Minibinder variants against a bacterial ribosomal-protein-alanine N-acetyltransferase

The target is ribosomal-protein-alanine N-acetyltransferase from Bacteria, and the binder is a 65-residue minibinder.

Target sequence: MKKVELPVLETSRLILRPLSVDDLNAVFKWTGDPRVNKFMIYPLYKSPEDGREWLSHLYENEKNIDYGFVYKETGELIGSGGMYYHEDIDTWRIGYNLVCDYWKKGLTVEAMEKIIEYGRSKFDIKIIDGEFCVDNYGSRRVMEKLGMSYYQDAEYSKLDGSQTFKAKLYRKVL

Starting design, the first working design: MRRIGNFLVLIKALEDGTYYAEVQYKGKTVKARAKNLSKLFRKLKVKLGDKDYKAFFNAIMEFLR

Backbone model:
């Protein structure tokens, strides 16, 4: 049985490539930024070393379609995003992060459109969904631009239990 | 705590710069504390055992980024 290997993908402004532990310091640019963490589930990272475990094991699940976003103009890793299979509901949950300096330029939509296109070529993906805090207008806008629409009200909490967010679940049948 | 698959999970950064985790699975509770997340997960692996840890880590992966 062959391993599933993610190819490098390209958009007009981005190279989308797999992450590795070599990206430990670069990933910390957003995982350690409270502005990025504001509505996210993970505990705010205190150092690059906090990312080692997930970077080391990210692709042990063959269905993890997860990409680093490299900005072509600078060669800089500026974010990441992916699709994660939820077997119990046969649905692929999308997620993404981007360094604040690169927000509001359409880069997340550009990346996620390509990642979704690739995922569909690899798997029989029928449904994608995404969850966002009602106050996270940027994420709402991204999901709308991806053609997703309101499915139901939702709620989620940070892993540390410090906050519970009123949220919406958006969905697209592909 | 947050339900993720068959696990109830709490992972928090403490004021002293360390991390604490509590994981509940099938009536069993494991707890760990460490100076960074990598060490925290290594301790959880020991306490859960390799099989349950693999299931646990796979379930929480998308929430660590």
């Amino acid at each position: 049985m062959k391993k599933v290997e993610l190819p490098v993908l390209e958009t007009s402004r981005l190279i989308l490539r797999p992450l590795s532990v070599d990206d430990l310091n670069a990933v910390f640019k957003w995982t350690g930024d409270p502005r990025v963490n504001k509505f996210m589930i993970y505990p705010l990272y205190k150092s690059p070393e906090d990312g080692r475990e997930w970077l080391s094991h990210l692709y042990e699940n063959e269905k993890n379609i997860d990409y680093g976003f490299v900005y072509k103009e600078t060669g800089e890793l500026i974010g990441s995003g992916g699709m994660y299979y939820h077997e119990d509901i046969d649905t692929w949950r999308i997620g993404y992060n981007l360094v604040c300096d690169y927000w509001k330029k359409g880069l997340t939509v550009e990346a996620m459109e390509k990642i979704i296109e690739y995922g569909r070529s690899k798997f029989d993906i029928k449904i994608i969904d995404g969850e966002f805090c009602v106050d996270n207008y940027g994420s709402r806008r991204v999901m709308e631009k991806l053609g997703m629409s309101y499915y139901q009200d939702a709620e989620y909490s940070k892993l540390d239990g410090s906050q519970t967010f009123k949220a919406k679940l958006y969905r697209k049948v592909l | 705590m947050r339900r993720i698959g068959n696990f109830l999970v709490l992972i928090k950064a403490l004021e002293d710069g360390t991390y604490y985790a509590e994981v509940q699975y099938k009536g069993k509770t494991v707890k760990a504390r460490a100076k960074n997340l990598s060490k925290l997960f290594r301790k959880l692996k020991v306490k859960l055992g390799d099989k349950d840890y693999k299931a646990f880590f796979n379930a929480i992966m998308e929430f660590l980024r």

Every structure and every outcome described here was computed; none was measured in an experiment.

The first variant carried F57N + R65S. In the working design, F57 sat in the binder's second helix and lay against the target's E53, W54 and H57. R65, at the chain's end, rested on W54, S80, G81 and Y84, formed a salt bridge with D66 and hydrogen-bonded to S80 and Y84. With both changes the modelled interaction got weaker, so the working design stayed as it was. N57 made a hydrogen bond to E53, but S65 kept only its contact with W54. Serine is short and uncharged, so the lost pairing with D66 probably contributed.

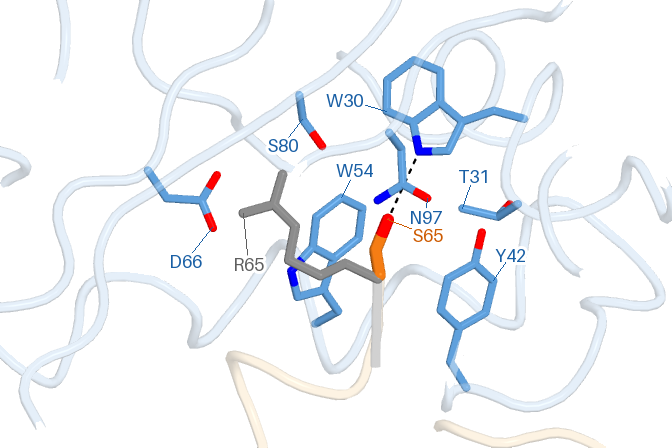
Close-up of R65S, with the old side chain in gray, the new one in orange and target residues including W54, D66 and S80 in blue. Only one of the repeated predictions is pictured each time, with dashes for its possible hydrogen bonds; some don't hold up in repeat predictions, and the text doesn't count them.

V9A + F57Y came next. V9, on the second strand, made only slight contact with the target's L159, while F57 covered E53, W54 and H57. Predicted affinity decreased, and neither change was kept. A9 was as marginal as V9 had been. Y57 still lay against E53 and H57, and its side chain hydrogen-bonded to the backbone of E53 and W54. Elsewhere, the binder's R65 lost its contacts with S80. The contacts give no clear reason for the result, since Y57 itself seemed well placed.

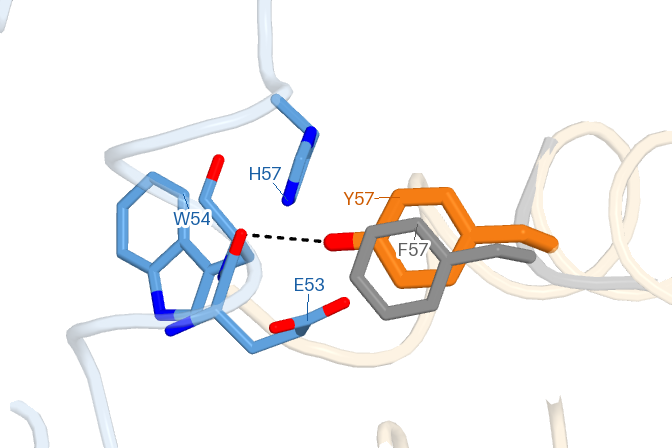
Close-up of F57Y beside the target's E53, W54 and H57.

Another variant combined L10E + F63E. L10, on the second strand, rested on the target's D160. F63, near the end of the second helix, covered I41 and shared a backbone-to-backbone hydrogen bond with Y42. The modelled interaction became much weaker, and the working design did not change. E10 only grazed L159 and D160, and E63 still touched I41 but lost the backbone bond to Y42. The binder's L64 also lost its backbone hydrogen bond to Y45. A likely factor is charge: E10 placed a negative group near the negative D160.

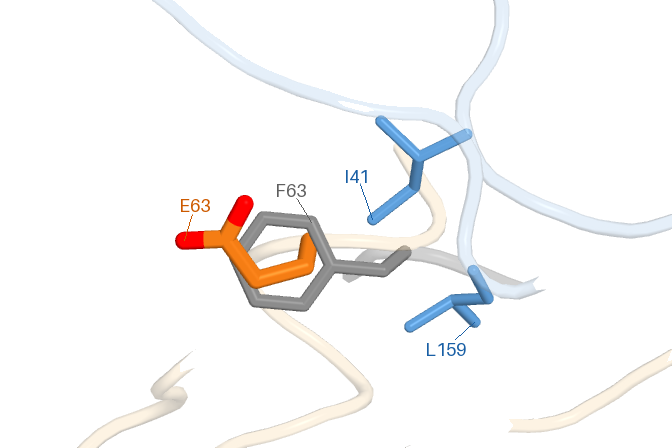
Close-up of F63E near the target's I41 and L159.

L10Y + M61S + E62D changed one strand residue and two helix residues. L10 rested on the target's D160; M61 covered W54, H57 and L58; E62 lay against Y84 and H86 and hydrogen-bonded to H86. Predicted affinity went down, and all three changes were dropped. Y10 still reached D160, but S61 had only marginal contact with W54 and N64, and D62 kept Y84 while losing H86. Serine is probably too small and polar to replace methionine's greasy cover over W54, though the variant does not separate the three effects.

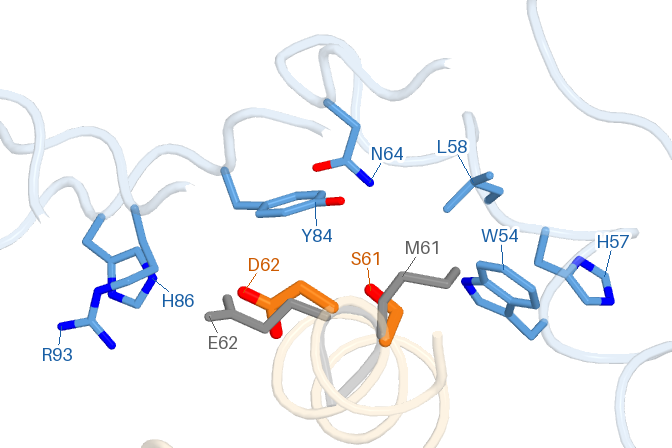
Close-up of E62D and M61S, with target residues including W54, H57, Y84 and H86.

The variant Y19M + F57R altered the third strand and the second helix. Y19 lay against the target's P43, K46 and D50, and its side chain hydrogen-bonded to D50 and to the backbone of L44 and K46. F57 covered E53, W54 and H57. Here the modelled interaction got stronger, and both changes were carried into the working design. M19 kept only a slight contact with P43. R57 formed salt bridges with E53 and E60, hydrogen-bonded to H57 and still lay against E53 and H57. A positive side chain between two acidic ones is a plausible source of the gain, but the two changes were never modelled apart.

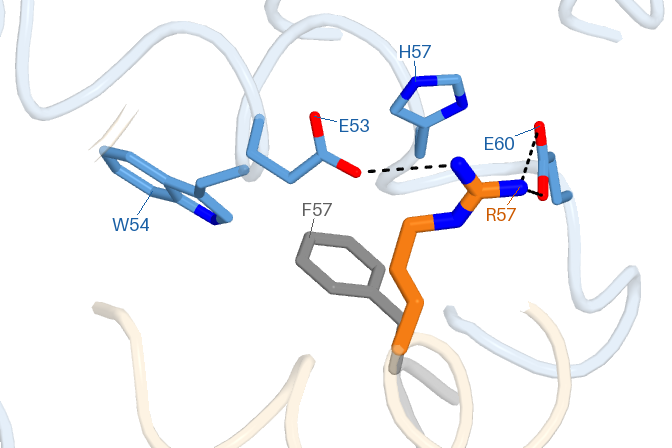
Close-up of F57R among the target's E53, W54, H57 and E60.

On this new working design, I11F + K54R was modelled. I11, in the second strand, shared backbone-to-backbone hydrogen bonds with the target's L159 and D160; K54, in the second helix, was only loosely near E60. Predicted affinity fell sharply, and the working design was retained. F11 lay against L159 without those backbone bonds, and the neighboring V9, L10 and K12 lost their contacts with L159 or D160. R54 had no steady contact. The larger aromatic ring may have pushed the strand out of place.

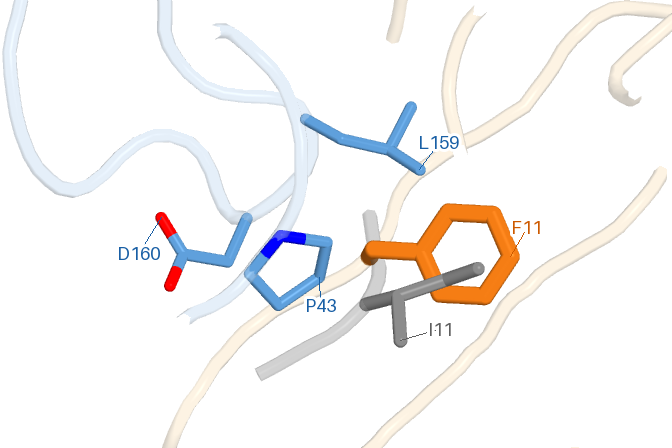
Close-up of I11F at the target's P43, L159 and D160.

L37M + E62P followed. L37, in the first helix, lay against the target's D50 and made a hydrogen bond to it through its own backbone. E62 touched Y84 and H86, with a hydrogen bond to H86. The modelled interaction was far weaker, and both changes were left out. M37 kept both of L37's contacts, while P62 kept Y84 and lost H86. Proline has no acidic group to offer H86, which makes E62P the likelier cause, though not a proven one.

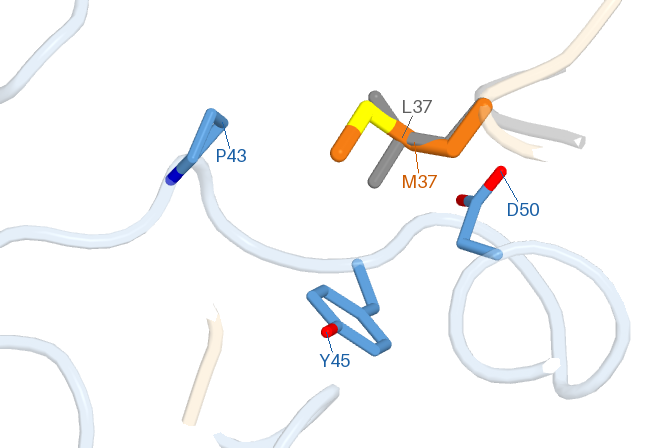
Close-up of L37M with the target's P43, Y45 and D50.

R57N + N58D + L64F put three changes in the second helix. R57 held the salt bridges to the target's E53 and E60 and the hydrogen bond to H57. N58 hydrogen-bonded to N61, and L64 lay against W54 while its backbone bonded to Y45. Predicted affinity dropped by a large margin, so R57, N58 and L64 remained. N57 had only faint contact with H57 and E60, and D58 touched N61 without the hydrogen bond. F64 reached Y42 and L159 as well as W54. The loss of positive charge beside E53 and E60 probably outweighed that extra contact.

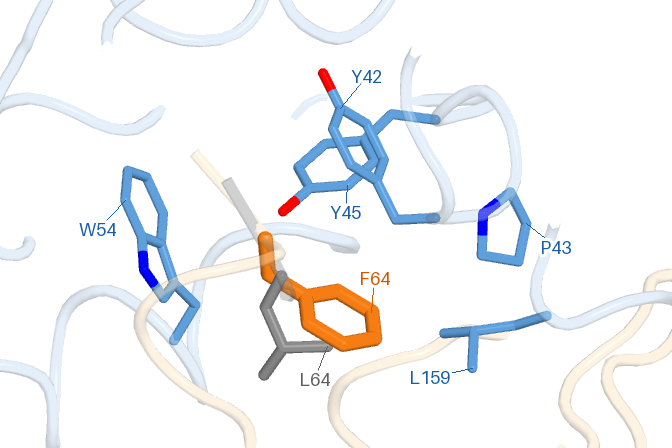
Close-up of L64F, with the target's Y42, P43, Y45, W54 and L159.

R2V + M19W + N36Y spread its changes across the first strand, the third strand and a loop. R2 lay against the target's I41, and its side chain hydrogen-bonded to the backbone of S157. M19 had slight contact with P43, and N36 with E49 and D50. The modelled interaction strengthened, and all three changes joined the working design. V2 settled on S157 and L159; W19 covered P43, K46 and D50 and hydrogen-bonded to D50; Y36 rested on E49. Tryptophan's broad aromatic surface probably helped at position 19, but the gain belongs to the three changes together.

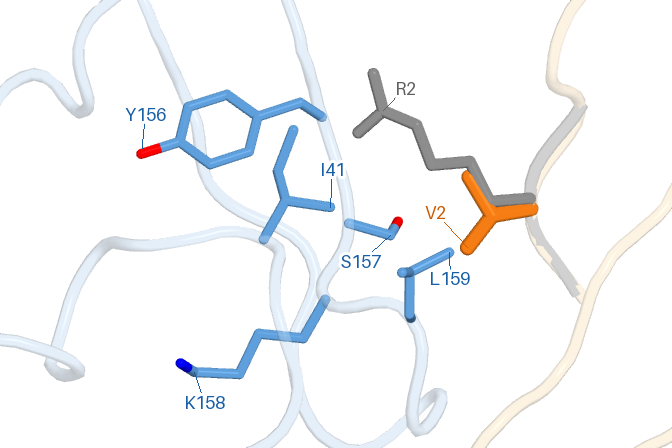
Close-up of R2V, with target residues including I41, S157 and L159.

The variant V2R + W19Y + R65Y restored the starting residues at positions 2 and 19 and changed the chain's end. V2 lay on the target's S157 and L159, and W19 on P43, K46 and D50 with a hydrogen bond to D50. R65 paired with D66, touched W54, G81 and Y84, and hydrogen-bonded to S80, Y84 and the backbone of G95. Predicted affinity decreased greatly, and the working design stood. R2 bonded to the backbone of S157, and Y19 lost D50. Y65 covered W54, L58 and Y84, but a neutral ring cannot replace arginine's salt bridge with D66, a likely part of the loss.

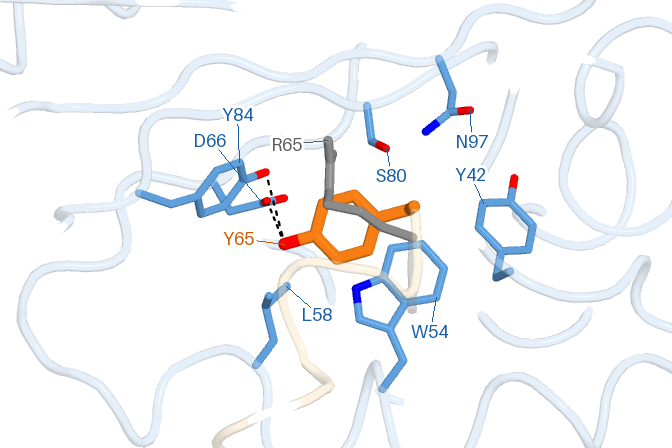
Close-up of R65Y, with target residues including W54, L58, D66 and Y84.

E62P + R65H paired two neighboring contacts. E62 lay against the target's Y84 and H86 and hydrogen-bonded to H86; R65 held D66, S80, Y84 and the backbone of G95. This variant gave a weaker modelled interaction, and neither change was adopted. P62 touched only Y84. H65 rested on W54 and hydrogen-bonded to D66 and Y84, but lost S80 and G95. Histidine is shorter than arginine and often uncharged, so it was probably a partial substitute at best.

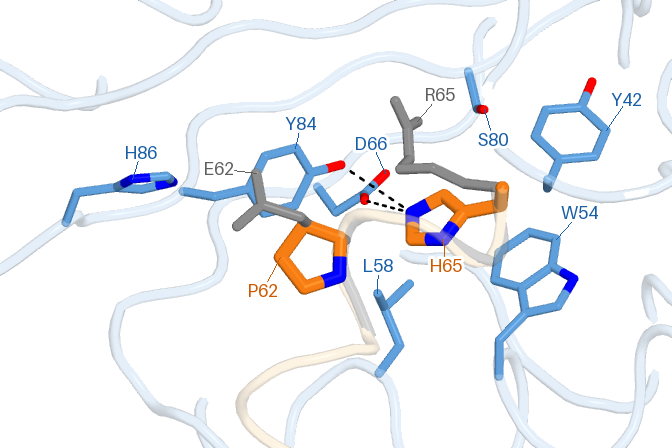
Close-up of R65H and E62P, with target residues including W54, D66, Y84 and H86.

G17R + F41Q + E62W touched three separate elements. G17, on the third strand, made a hydrogen bond to the target's K46 through its backbone. F41, in the first helix, lay against E53, and E62 held Y84 and H86. Predicted affinity was much reduced, and the working design was unchanged. R17 had only marginal contact with K46, Q41 still touched E53, and W62 kept Y84 but not H86. An arginine facing the positive K46 is a poor charge match and may have contributed.

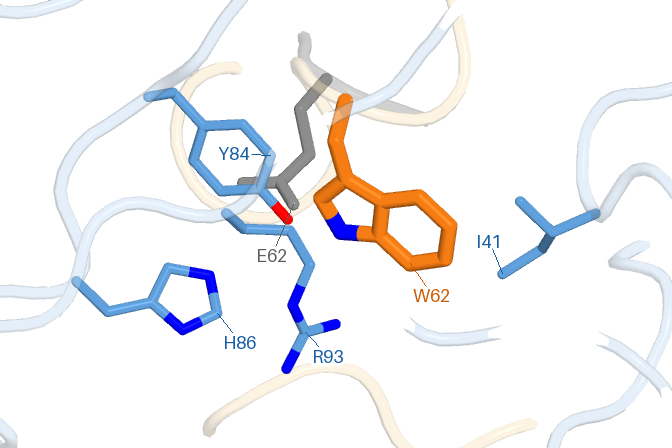
Close-up of E62W near the target's I41, Y84, H86 and R93.

L10Q + Y53N + R65L was another triple variant. L10 rested on the target's D160, Y53 in the second helix hydrogen-bonded to E53, and R65 held D66 and its neighbors. The modelled interaction weakened severely, and none of the changes was taken up. Q10 only brushed L159 and D160, N53 had no steady contact, and L65 kept W54 alone. Leucine can cover a tryptophan but cannot pair with an acid such as D66, which probably accounts for some of the drop.

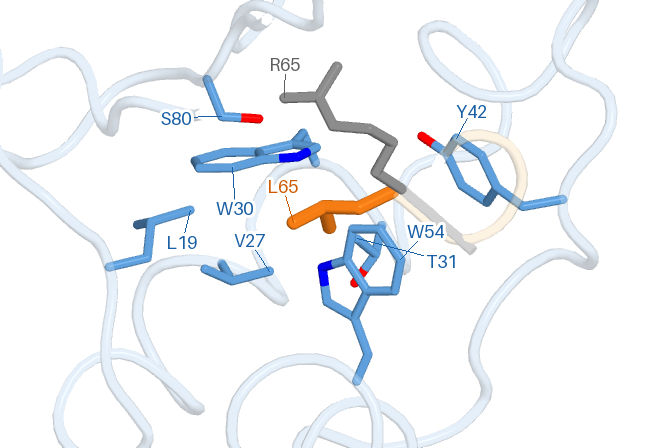
Close-up of R65L, with target residues including Y42, W54 and S80.

E62S + F63A shortened two adjacent helix residues. E62 lay against the target's Y84 and H86 and hydrogen-bonded to H86, while F63 covered I41. Predicted affinity declined, and the working design was kept. S62 made no steady contact. A63 touched I41 and L159 and shared a backbone-to-backbone hydrogen bond with Y42. Serine is probably too short to stand in for glutamate beside H86.

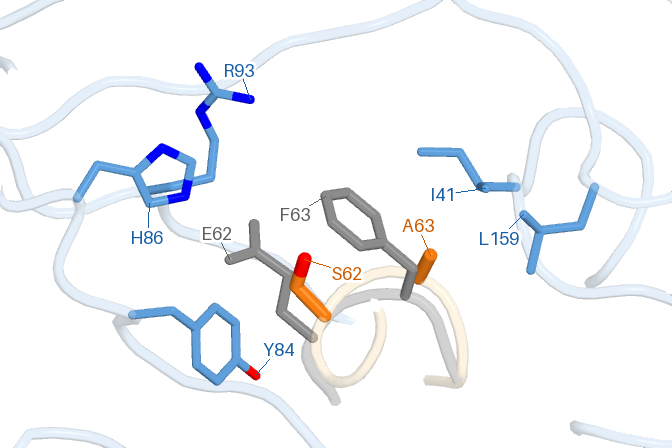
Close-up of F63A and E62S, with target residues including I41, Y84, H86 and L159.

I11F + W19Y + I60T changed two strands and the second helix. I11 shared backbone hydrogen bonds with the target's L159 and D160; W19 covered P43, K46 and D50 and hydrogen-bonded to D50; I60 lay against L159. The modelled interaction got much weaker, and I11, W19 and I60 all stayed. F11 kept the backbone bonds and also touched P43. Y19 kept W19's contacts and added a hydrogen bond to the backbone of L44. T60 lost L159, perhaps because threonine is smaller and more polar, but the contacts do not explain so large a drop.

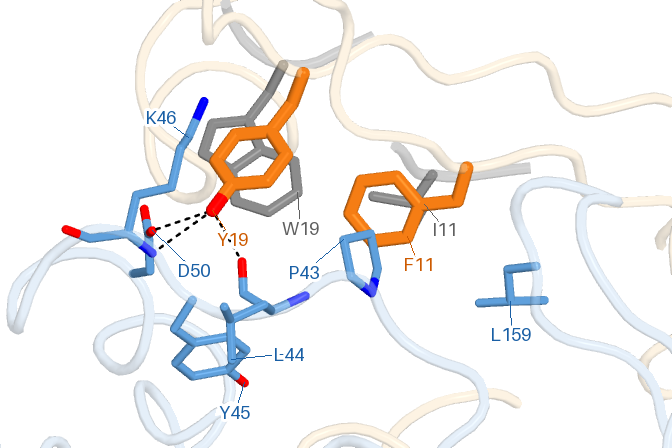
Close-up of W19Y and I11F, with target residues including P43, K46, D50 and L159.

In M61I + F63A, both changes again fell in the second helix. M61 covered the target's W54, H57 and L58, and F63 covered I41. Predicted affinity was essentially unchanged, and the working design was not replaced. I61 kept all three of M61's contacts, as might be expected of another greasy side chain. A63 lost I41 but shared a backbone hydrogen bond with Y42.

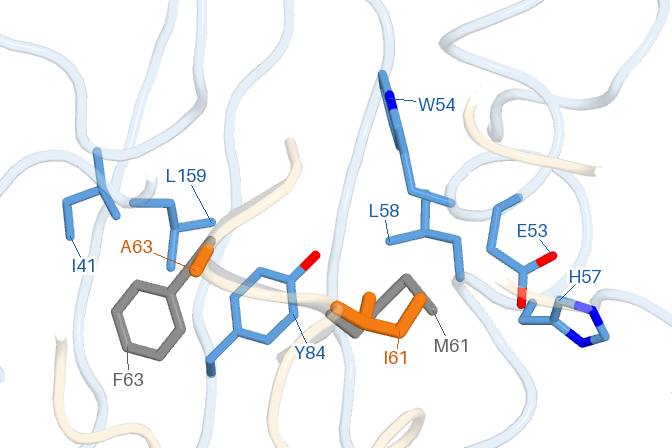
Close-up of M61I and F63A, with target residues including I41, W54, H57 and L58.

K12G + R57Q + I60E was then modelled. K12, on the second strand, lay against the target's D160; R57 held E53, H57 and E60; the binder's I60 rested on L159. The modelled interaction lost much of its strength, and the working design carried on unaltered. G12 scarcely met D160, Q57 touched only H57, and the binder's E60 had no steady contact. Glutamine has no charge to pair with the target's two glutamates, a likely contributor.

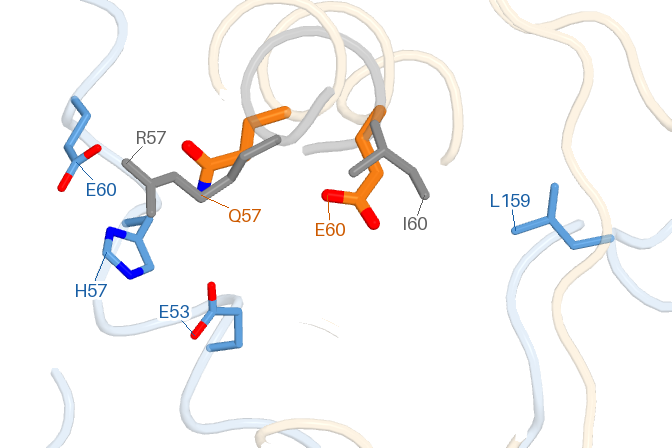
Close-up of R57Q and I60E, with the target's E53, H57, E60 and L159.

T18E + Y36R + R65F was also built on the working design. T18, on the third strand, had slight contact with the target's K46; Y36 lay against E49; R65 held D66 and its neighbors. Predicted affinity decreased, and the three changes were set aside. E18 was no closer to K46, and R36 made no steady contact. F65 covered W54, L58, D66 and Y84, but without a positive charge it could not form the salt bridge, which probably mattered.

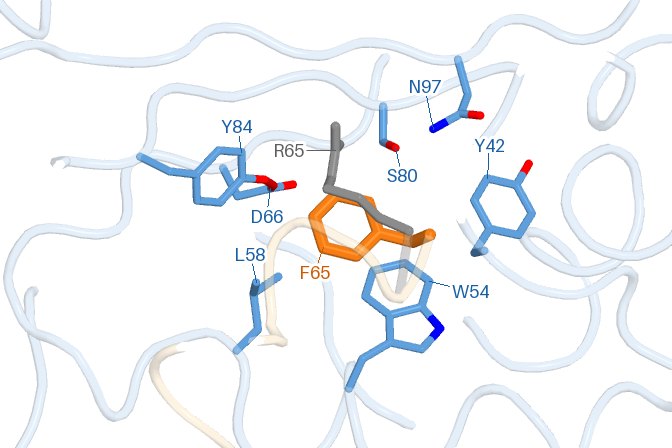
Close-up of R65F, with target residues including W54, L58, D66 and Y84.

The best design overall was therefore the one carrying R2V + Y19W + N36Y + F57R relative to the start, with a much stronger predicted interaction than the starting design.

Final design: MVRIGNFLVLIKALEDGTWYAEVQYKGKTVKARAKYLSKLFRKLKVKLGDKDYKAFRNAIMEFLR

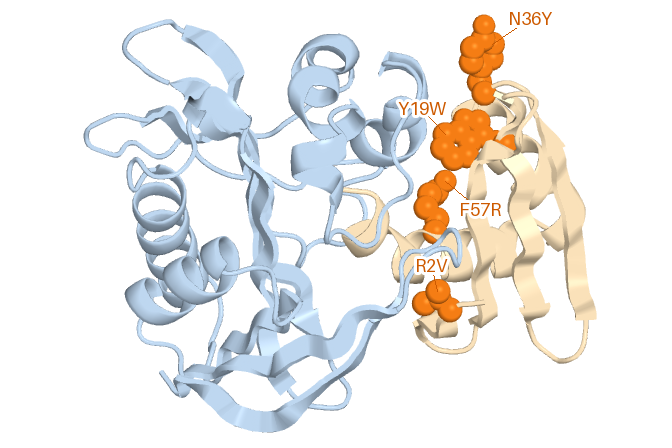
The whole final complex, with the target in pale blue, the binder in pale orange and the side chains that differ from the start as orange spheres.

The predictions favor a binder that meets this target's acidic patches with arginine. At position 65, arginine pairs with the target's D66; serine, tyrosine, histidine, leucine and phenylalanine all came in weaker variants, always alongside other changes. At position 57, arginine spans E53 and E60. It arrived in a stronger variant, while asparagine and glutamine in its place came with large losses. Position 62 favors glutamate, whose contact with H86 was lost with aspartate, proline, tryptophan and serine alike.

Greasy side chains suit the surfaces between these charges. Position 61 needs one over W54, H57 and L58: isoleucine appeared to serve as well as methionine, but serine did not. Isoleucine at position 60 covers L159, and both polar replacements there came with large losses. Leucine at position 10 is the safest choice beside D160, and isoleucine at position 11 is safer than phenylalanine. Position 63 seems to tolerate alanine, but glutamate there is best avoided.

Tryptophan at 19, valine at 2 and tyrosine at 36 arrived together, so their separate worth remains uncertain. Tyrosine at 19 makes many of the same contacts as tryptophan. In general, the predictions advise against trading a charged contact for a neutral one, placing like charges together, or putting small polar residues over the target's greasy patches.